# Side-chain swaps in a minibinder against a Giardia trafficking protein

The target is a trafficking protein particle complex subunit from Giardia intestinalis.

Target sequence: MPPLQFYVYRRSGALLYFRAFEHADDAPMDMLAGLLFALRRSSVALTPGEDARLEFFKTDTYTCHIYETASGYWFVFLTRPESKPLSDELQAIYRDIFVPTVVKNLEWIPATSFQNNEAFTHALDLVVKNMPD

Starting binder sequence: DVDLDLDGAEEAAQYRFPDGSLLAMFVRPDSVSVQFFRATEDGYEAGDPVEVPFPEELREEILEAVDALNEYFR

The predicted pose of the binder on its target:
């Protein structure tokens, strides 16, 4: 099953990029950021002093896959609950798409929106289109 | 990879440690439990699920956010 939606947040919760492949209307951007904050704080409460990284959370309705970068970004896929973990795919998007098209864009101000970056969007769409059903 | 069974939980979150081990957190309406998976050469050695003390306010924040997201996807 292809992903439903894709997000990039700063760790502060600011949304930098959004793409819907399904469920385009009324994306739950603030609520998702709030949940990611709560899950990050949960890790601290459960494993104080450990460097544990959130990879996904799952419900019977959906799965949210997360890749947390050392530079303070969250790369997120939202999928149907049956999806396999997408941590490798998110890491590849960071390494092979985000770095070349966003980080190396001299006009981009780091940690700000790149919503209108067409090179990123085109490359992201190809990756999602080629994901196994 | 580990196939998490929700077992009545509203949510299961997975965290990964630097050594490759995993912690699964299961959030239920009135409790939180965890299960540790130690990384091995062949996969994981699973511990038993254990109910743990957990900040009530934080559990409630998670459940409210999960409910809101569930409404979006219904």
């Amino acid at each position: 099953m292809p992903p439903l939606q894709f997000y990039v947040y700063r760790r502060s919760g600011a949304l930098l990029y959004f793409r819907a492949f399904e469920h385009a209307d009324d994306a739950p951007m603030d609520m998702l950021a709030g949940l990611l904050f709560a899950l990050r704080r949960s890790s601290v409460a459960l494993t104080p002093g450990e460097d544990a990284r959130l990879e996904f959370f799952k419900t019977d309705t959906y799965t949210c896959h997360i890749y947390e970068t050392a530079s303070g970004y969250w790369f997120v896929f939202l999928t149907r609950p049956e999806s396999k973990p997408l941590s490798d795919e998110l890491q590849a998007i960071y390494r092979d798409i985000f770095v070349p098209t966003v980080v190396k864009n001299l006009e981009w101000i780091p940690a700000t929106s790149f919503q209108n970056n067409e090179a990123f969007t085109h490359a992201l769409d190809l990756v999602v289109k080629n994901m196994p059903d | 990879d580990v196939d998490l069974d929700l077992d009545g939980a509203e949510e299961a979150a997975q965290y990964r440690f630097p050594d490759g081990s995993l912690l699964a957190m299961f959030v239920r309406p009135d409790s939180v439990s965890v299960q540790f998976f130690r990384a091995t050469e062949d996969g994981y050695e699973a511990g038993d699920p254990v109910e743990v003390p957990f900040p009530e306010e934080l559990r409630e924040e998670i459940l409210e956010a999960v409910d809101a997201l569930n409404e979006y996807f219904r």

All structures and binding changes described here are computational predictions rather than experimental observations.

## Round 1: arginine 16 to aspartate

This variant is predicted to bind far less strongly than the starting design and is discarded. In the binder's first strand, Arg16 hydrogen-bonds backbone to backbone with target Arg53 and forms a salt bridge with target Glu55. Aspartate would replace that attraction with repulsion, a plausible cause, although the variant cannot be placed reliably enough to read its contacts.

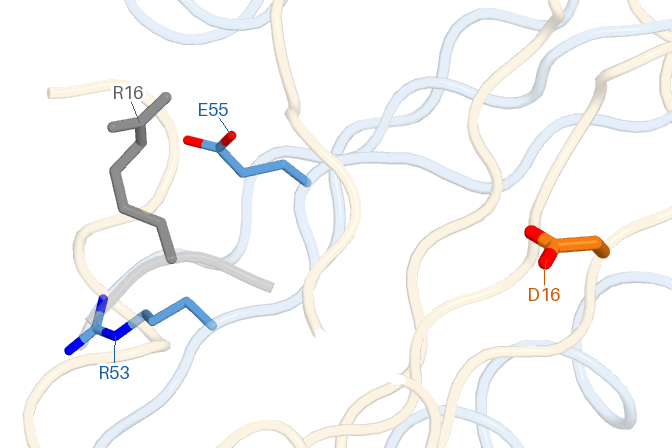
Arginine 16 to aspartate, overlaid on the earlier pose near target Arg53 and Glu55, with the old side chain gray, the new one orange and target residues blue. In every panel, a dashed line is a polar contact in that particular model; the text follows the consensus of the predictions, so the two can differ.

## Round 2: valine 66 to isoleucine

Modelled binding improves over the starting design, making this the best design so far. Both side chains reach from the binder's helix to target Leu35. Isoleucine is slightly larger, but the unchanged contact does not explain the gain.

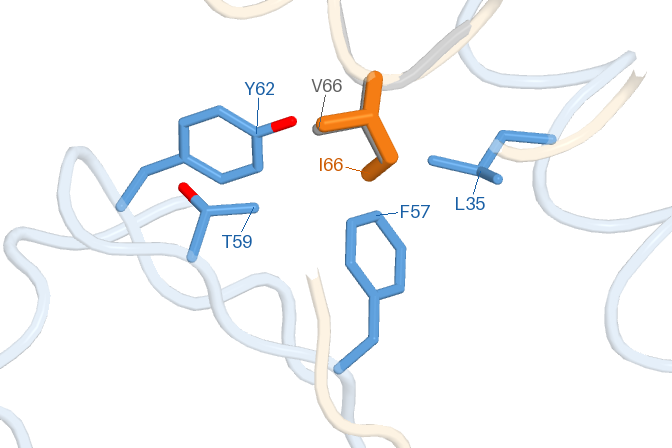
Valine 66 to isoleucine, with target Leu35, Phe57, Thr59 and Tyr62.

## Round 3: leucine 4 to lysine and proline 55 to tyrosine

One would expect this variant to bind more weakly than the best design so far, and it is dropped. Binder Leu4, in a loop, rests against target Phe56 and makes a backbone hydrogen bond to target Lys58, whereas lysine holds no lasting contact. In another loop, tyrosine meets target Ala45, which proline only grazes.

Binder Leu6 also leaves target Thr59 and Asp60, and binder Ala13 leaves target Phe57. Losing a hydrophobic anchor may loosen this region, but the swaps cannot be judged separately.

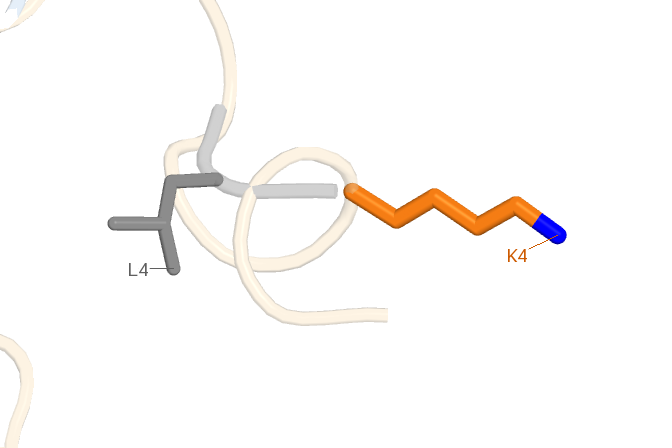
Leucine 4 to lysine, with the old binder overlaid on the new pose and no target residue near enough to draw.

## Round 4: isoleucine 66 to leucine

This swap is predicted to leave an about equally good binder, so isoleucine stays. Leucine keeps the contact with target Leu35, while target Ala38 exchanges binder Ile62 for Glu61 as a neighbor. The branching of the side chain appears to matter little between these isomers.

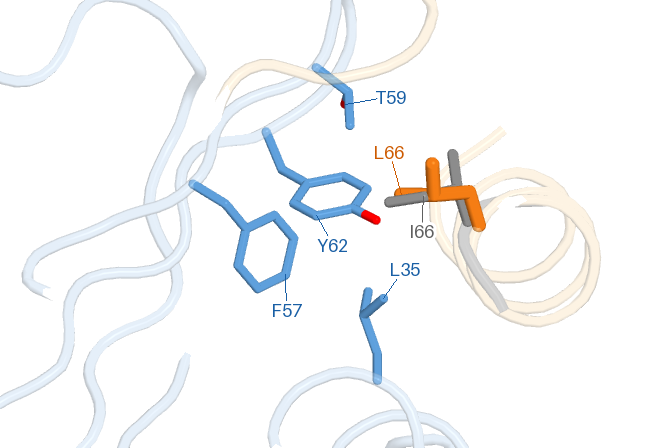
Isoleucine 66 to leucine, with target Leu35, Phe57, Thr59 and Tyr62.

## Round 5: tyrosine 72 to isoleucine

The variant roughly ties with the best design so far on predicted affinity and is not adopted. From the binder's helix, Tyr72 lies along the target loop at His23 and Asp25 through Pro28, hydrogen-bonding to Gln5 and the Asp25 backbone. Isoleucine forfeits those bonds but touches target Asp26, Pro28 and Met31. Nonpolar contact may compensate, or the exposed bonds may contribute little.

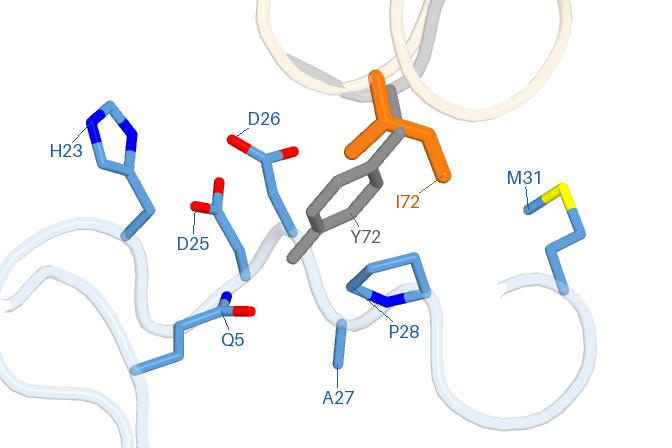
Tyrosine 72 to isoleucine, with target Gln5, His23, Asp25 through Pro28, and Met31.

## Round 6: phenylalanine 54 to methionine

The model rates this variant below the best design so far, and phenylalanine is retained. Either side chain extends from a binder loop to Ser42 and Leu46 on a target helix. With methionine, binder Val52 gains contact with Leu46, but binder Leu6, Ala13 and Ile62 lose target Asp60, Phe57 and Leu35, respectively. A rigid ring may seat the binder better than a flexible chain.

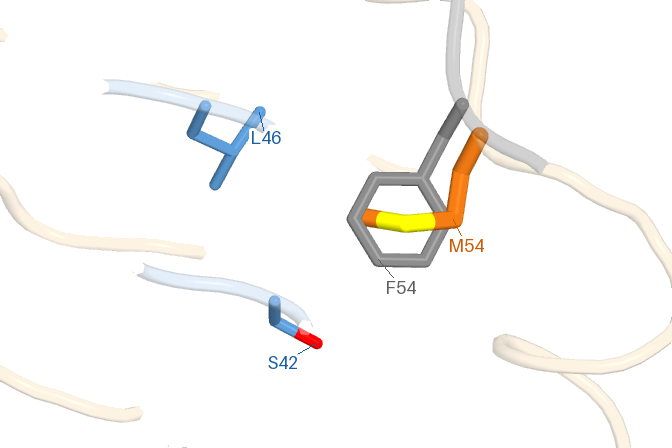
Phenylalanine 54 to methionine, with target Ser42 and Leu46.

## Round 7: leucine 4 to valine and glutamate 61 to aspartate

This variant is predicted to bind less strongly than the best design so far and is set aside. Valine still touches target Phe56 but lacks the backbone bond to target Lys58. Aspartate, in the binder's helix, preserves the salt bridge to target Arg41. Binder Leu6, Ala13 and Ile62 lose the same partners as in round 6, suggesting a shift in seating that cannot be assigned to either shortened side chain.

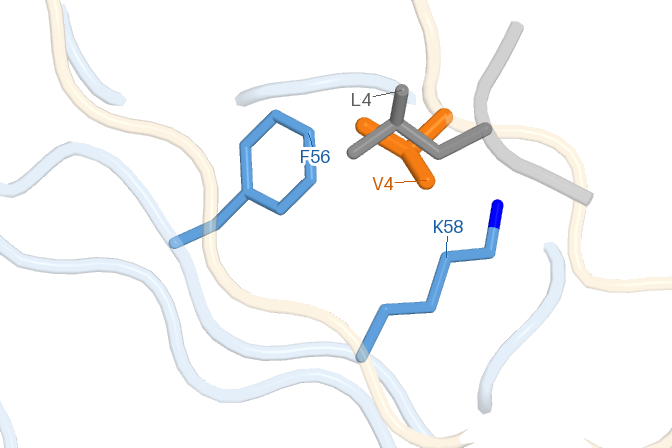
Leucine 4 to valine, with target Phe56 and Lys58.

## Round 8: arginine 16 to tyrosine and asparagine 70 to tyrosine

Computed binding falls relative to the best design so far, and neither swap is kept. Binder Tyr16 retains the backbone bond to target Arg53 and lies against Arg53 and Glu55, but cannot form the salt bridge. In the helix, binder Tyr70 meets target Thr61, which asparagine only brushes. The missing positive charge would agree with round 1, though the second swap could also contribute.

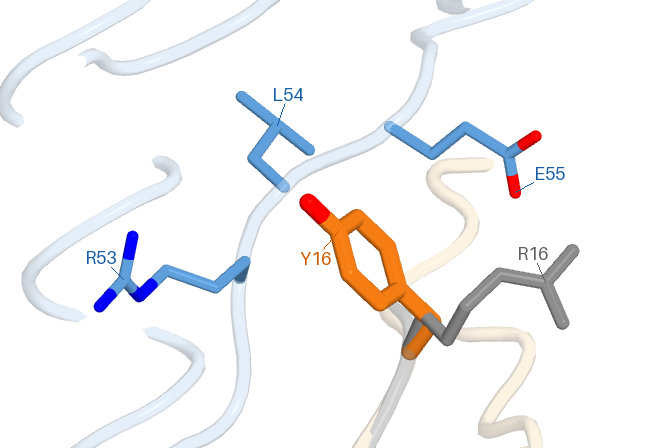
Arginine 16 to tyrosine, with target Arg53, Leu54 and Glu55.

## Round 9: glutamate 11 to leucine and phenylalanine 73 to tyrosine

One would expect tighter binding from this variant, which becomes the best design so far. In the binder's first strand, Glu11 touches target Phe57 and Thr59. Leucine instead joins the hydrophobic cluster of target Leu35, Leu39 and Phe57, a more natural setting for it than for a carboxylate.

Near the end of the helix, binder Tyr73 keeps the ring's contacts with target Tyr62 and Leu78 and adds hydrogen bonds to target Gln5 and Tyr7. Binder Leu69 also gains target Met31 and Leu35. Both swaps look chemically favorable, but their shares of the gain are unknown.

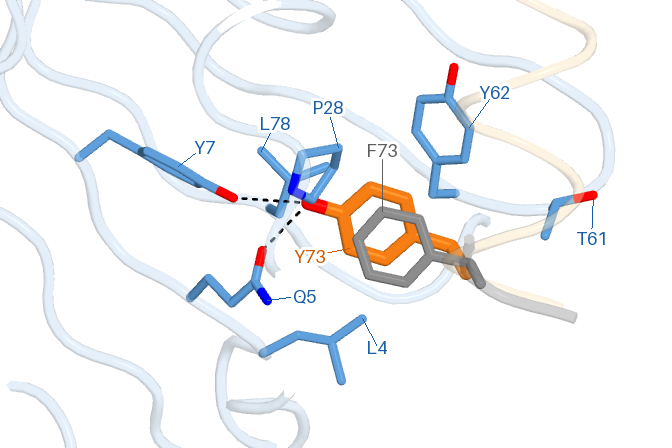
Phenylalanine 73 to tyrosine, with target Leu4, Gln5, Tyr7, Pro28, Thr61, Tyr62 and Leu78.

## Round 10: phenylalanine 54 to tyrosine

The swap leaves predicted binding about level with the best design so far and is not carried forward. The ring still covers target Ser42 and Leu46, and its hydroxyl hydrogen-bonds to Ser42. That bond may merely repay the cost of removing water from the hydroxyl.

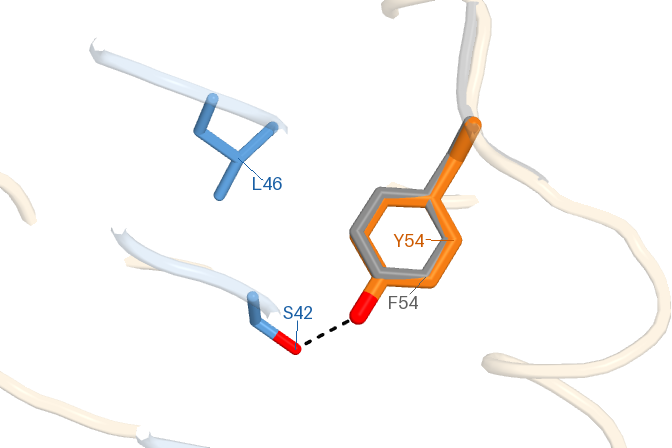
Phenylalanine 54 to tyrosine, with target Ser42 and Leu46.

## Round 11: phenylalanine 54 to glutamine and leucine 69 to proline

Against the best design so far, this variant loses on predicted affinity and is dropped. Glutamine scarcely reaches target Ser42 and Leu46. Binder Leu69 nestles among target Pro28, Met31, Leu32, Leu35 and Tyr62, whereas proline retains only Tyr62 and may distort the binder's helix. Either loss of hydrophobic contact could account for the result.

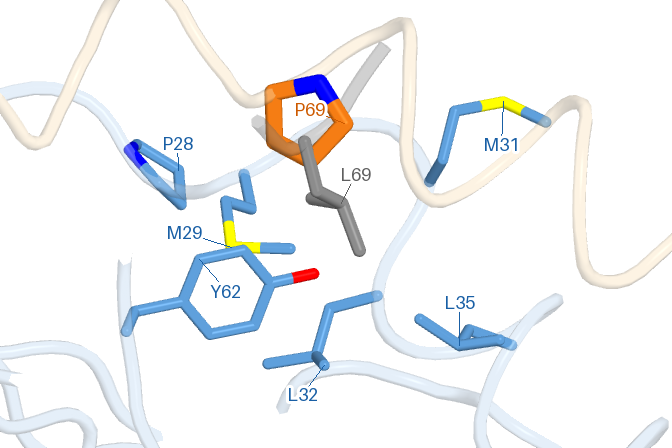
Leucine 69 to proline, with target Pro28, Met29, Met31, Leu32, Leu35 and Tyr62.

## Round 12: isoleucine 62 to valine

This variant is expected to bind about as strongly as the best design so far, which stands. On the binder's helix, isoleucine touches target Leu35 and Ala38, while valine touches Leu35 and Leu39. The smaller side chain apparently finds comparable nonpolar contact.

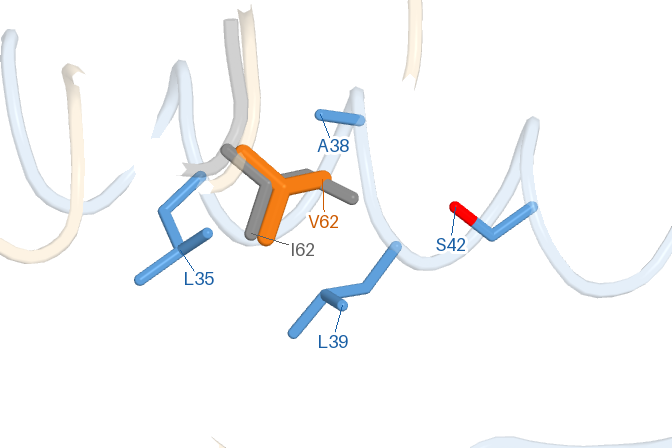
Isoleucine 62 to valine, with target Leu35, Ala38, Leu39 and Ser42.

## Round 13: tyrosine 15 to valine and isoleucine 66 to asparagine

Modelled binding hardly moves from the best design so far, and neither swap is adopted. In the first strand, valine gives up tyrosine's hydrogen bond to the target Leu39 backbone, but keeps target Ser43 and Leu54 and adds Ala52. Binder Ile66 by now only skims target Thr59 and Tyr62, whereas asparagine hydrogen-bonds to Tyr62. The effects may cancel, or both may be small.

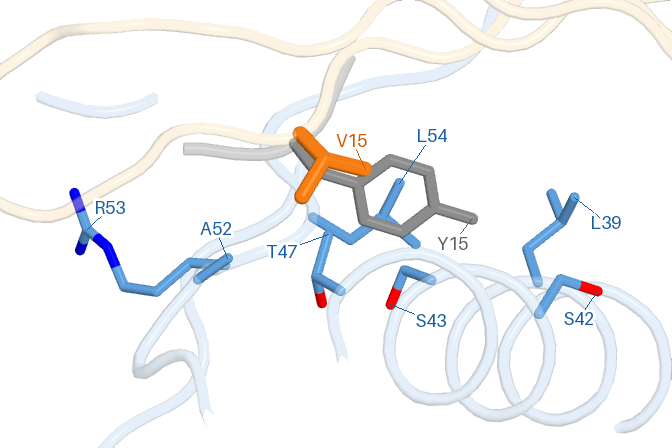
Tyrosine 15 to valine, with target Leu39, Ser42, Ser43, Thr47 and Ala52 through Leu54.

## Round 14: glutamine 14 to leucine and asparagine 70 to aspartate

One would expect binding about as tight as that of the best design so far, which remains unchanged. Leucine loses glutamine's side-chain hydrogen bond to target Glu55 but preserves the backbone bonds to Glu55 and Phe56, probably the more important feature of this strand position. Binder Asp70 hydrogen-bonds to target Thr61 instead of Thr59 and approaches the like-charged target Asp60. A new salt bridge from binder Asp3 to target Lys58 may offset that repulsion.

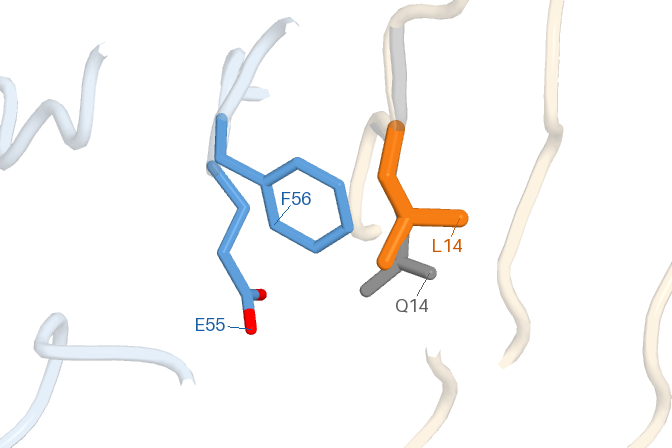
Glutamine 14 to leucine, with target Glu55 and Phe56.

## Round 15: glutamine 14 to lysine and leucine 58 to isoleucine

These swaps are predicted to match the best design so far, more or less, and are not kept. Lysine preserves the backbone pairing and forms a salt bridge with target Glu55, although binder Asp1 now brings a negative charge near that residue. In the binder's helix, Ile58 keeps target Ala38 and Arg41 but loses Ser42. The added ion pair brings no evident net benefit in this combination.

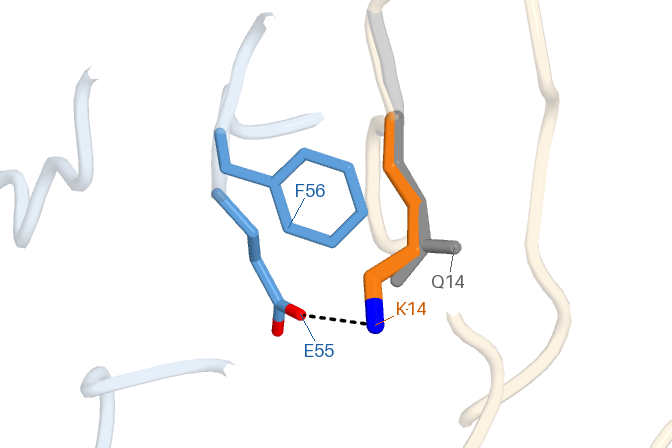
Glutamine 14 to lysine, with target Glu55 and Phe56.

## Round 16: leucine 23 to phenylalanine and glutamate 61 to lysine

On computed affinity the variant roughly ties with the best design so far, and it is not adopted. From the binder's second strand, phenylalanine extends leucine's contact with target Leu46 to Ser43 and Thr47, and binder Phe36 also reaches Thr47. Lysine replaces the salt bridge to target Arg41 with a like-charge pairing. The broader packing may compensate, or the bridge may matter little.

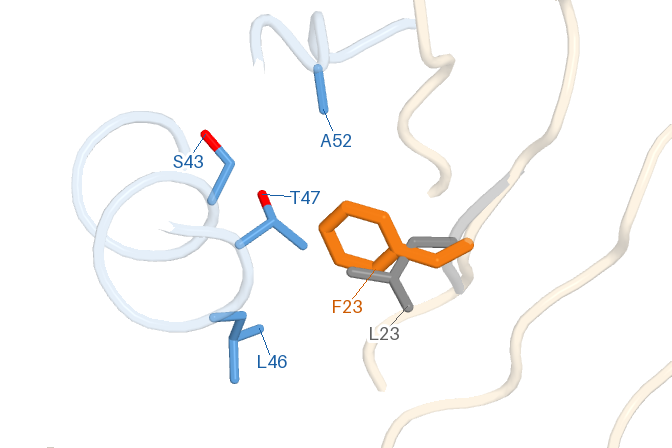
Leucine 23 to phenylalanine, with target Ser43, Leu46, Thr47 and Ala52.

## The final design and what the target wants

The best design overall comes from round 9 and carries valine 66 to isoleucine, glutamate 11 to leucine and phenylalanine 73 to tyrosine. It is predicted to bind better than the starting design, with a confidently modelled interface.

Final binder sequence: DVDLDLDGAELAAQYRFPDGSLLAMFVRPDSVSVQFFRATEDGYEAGDPVEVPFPEELREEILEAIDALNEYYR

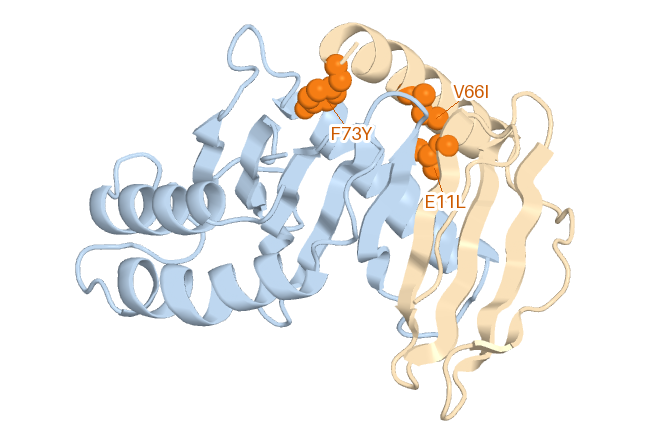
The final complex, with the target pale blue, the binder pale orange and side chains that differ from the start as orange spheres.

The predictions favor a binder strand paired through its backbone with the target between Arg53 and Lys58, with arginine at binder position 16 facing target Glu55. They favor hydrophobic cover for the target's helical face: leucine at binder positions 11 and 69, isoleucine or valine at 62, and an aromatic ring at 54. Tyr73, introduced together with Leu11, suits the partly polar site around target Gln5 and Tyr7. Binder positions 14, 15, 66 and 72 appear more permissive, although 14 and 15 change only in paired swaps.

The predictions argue most strongly against aspartate at binder position 16, and also against methionine at 54. With less certainty, because the evidence comes from paired swaps, they discourage replacing binder Leu4, placing glutamine at 54 or putting proline into the helix at 69.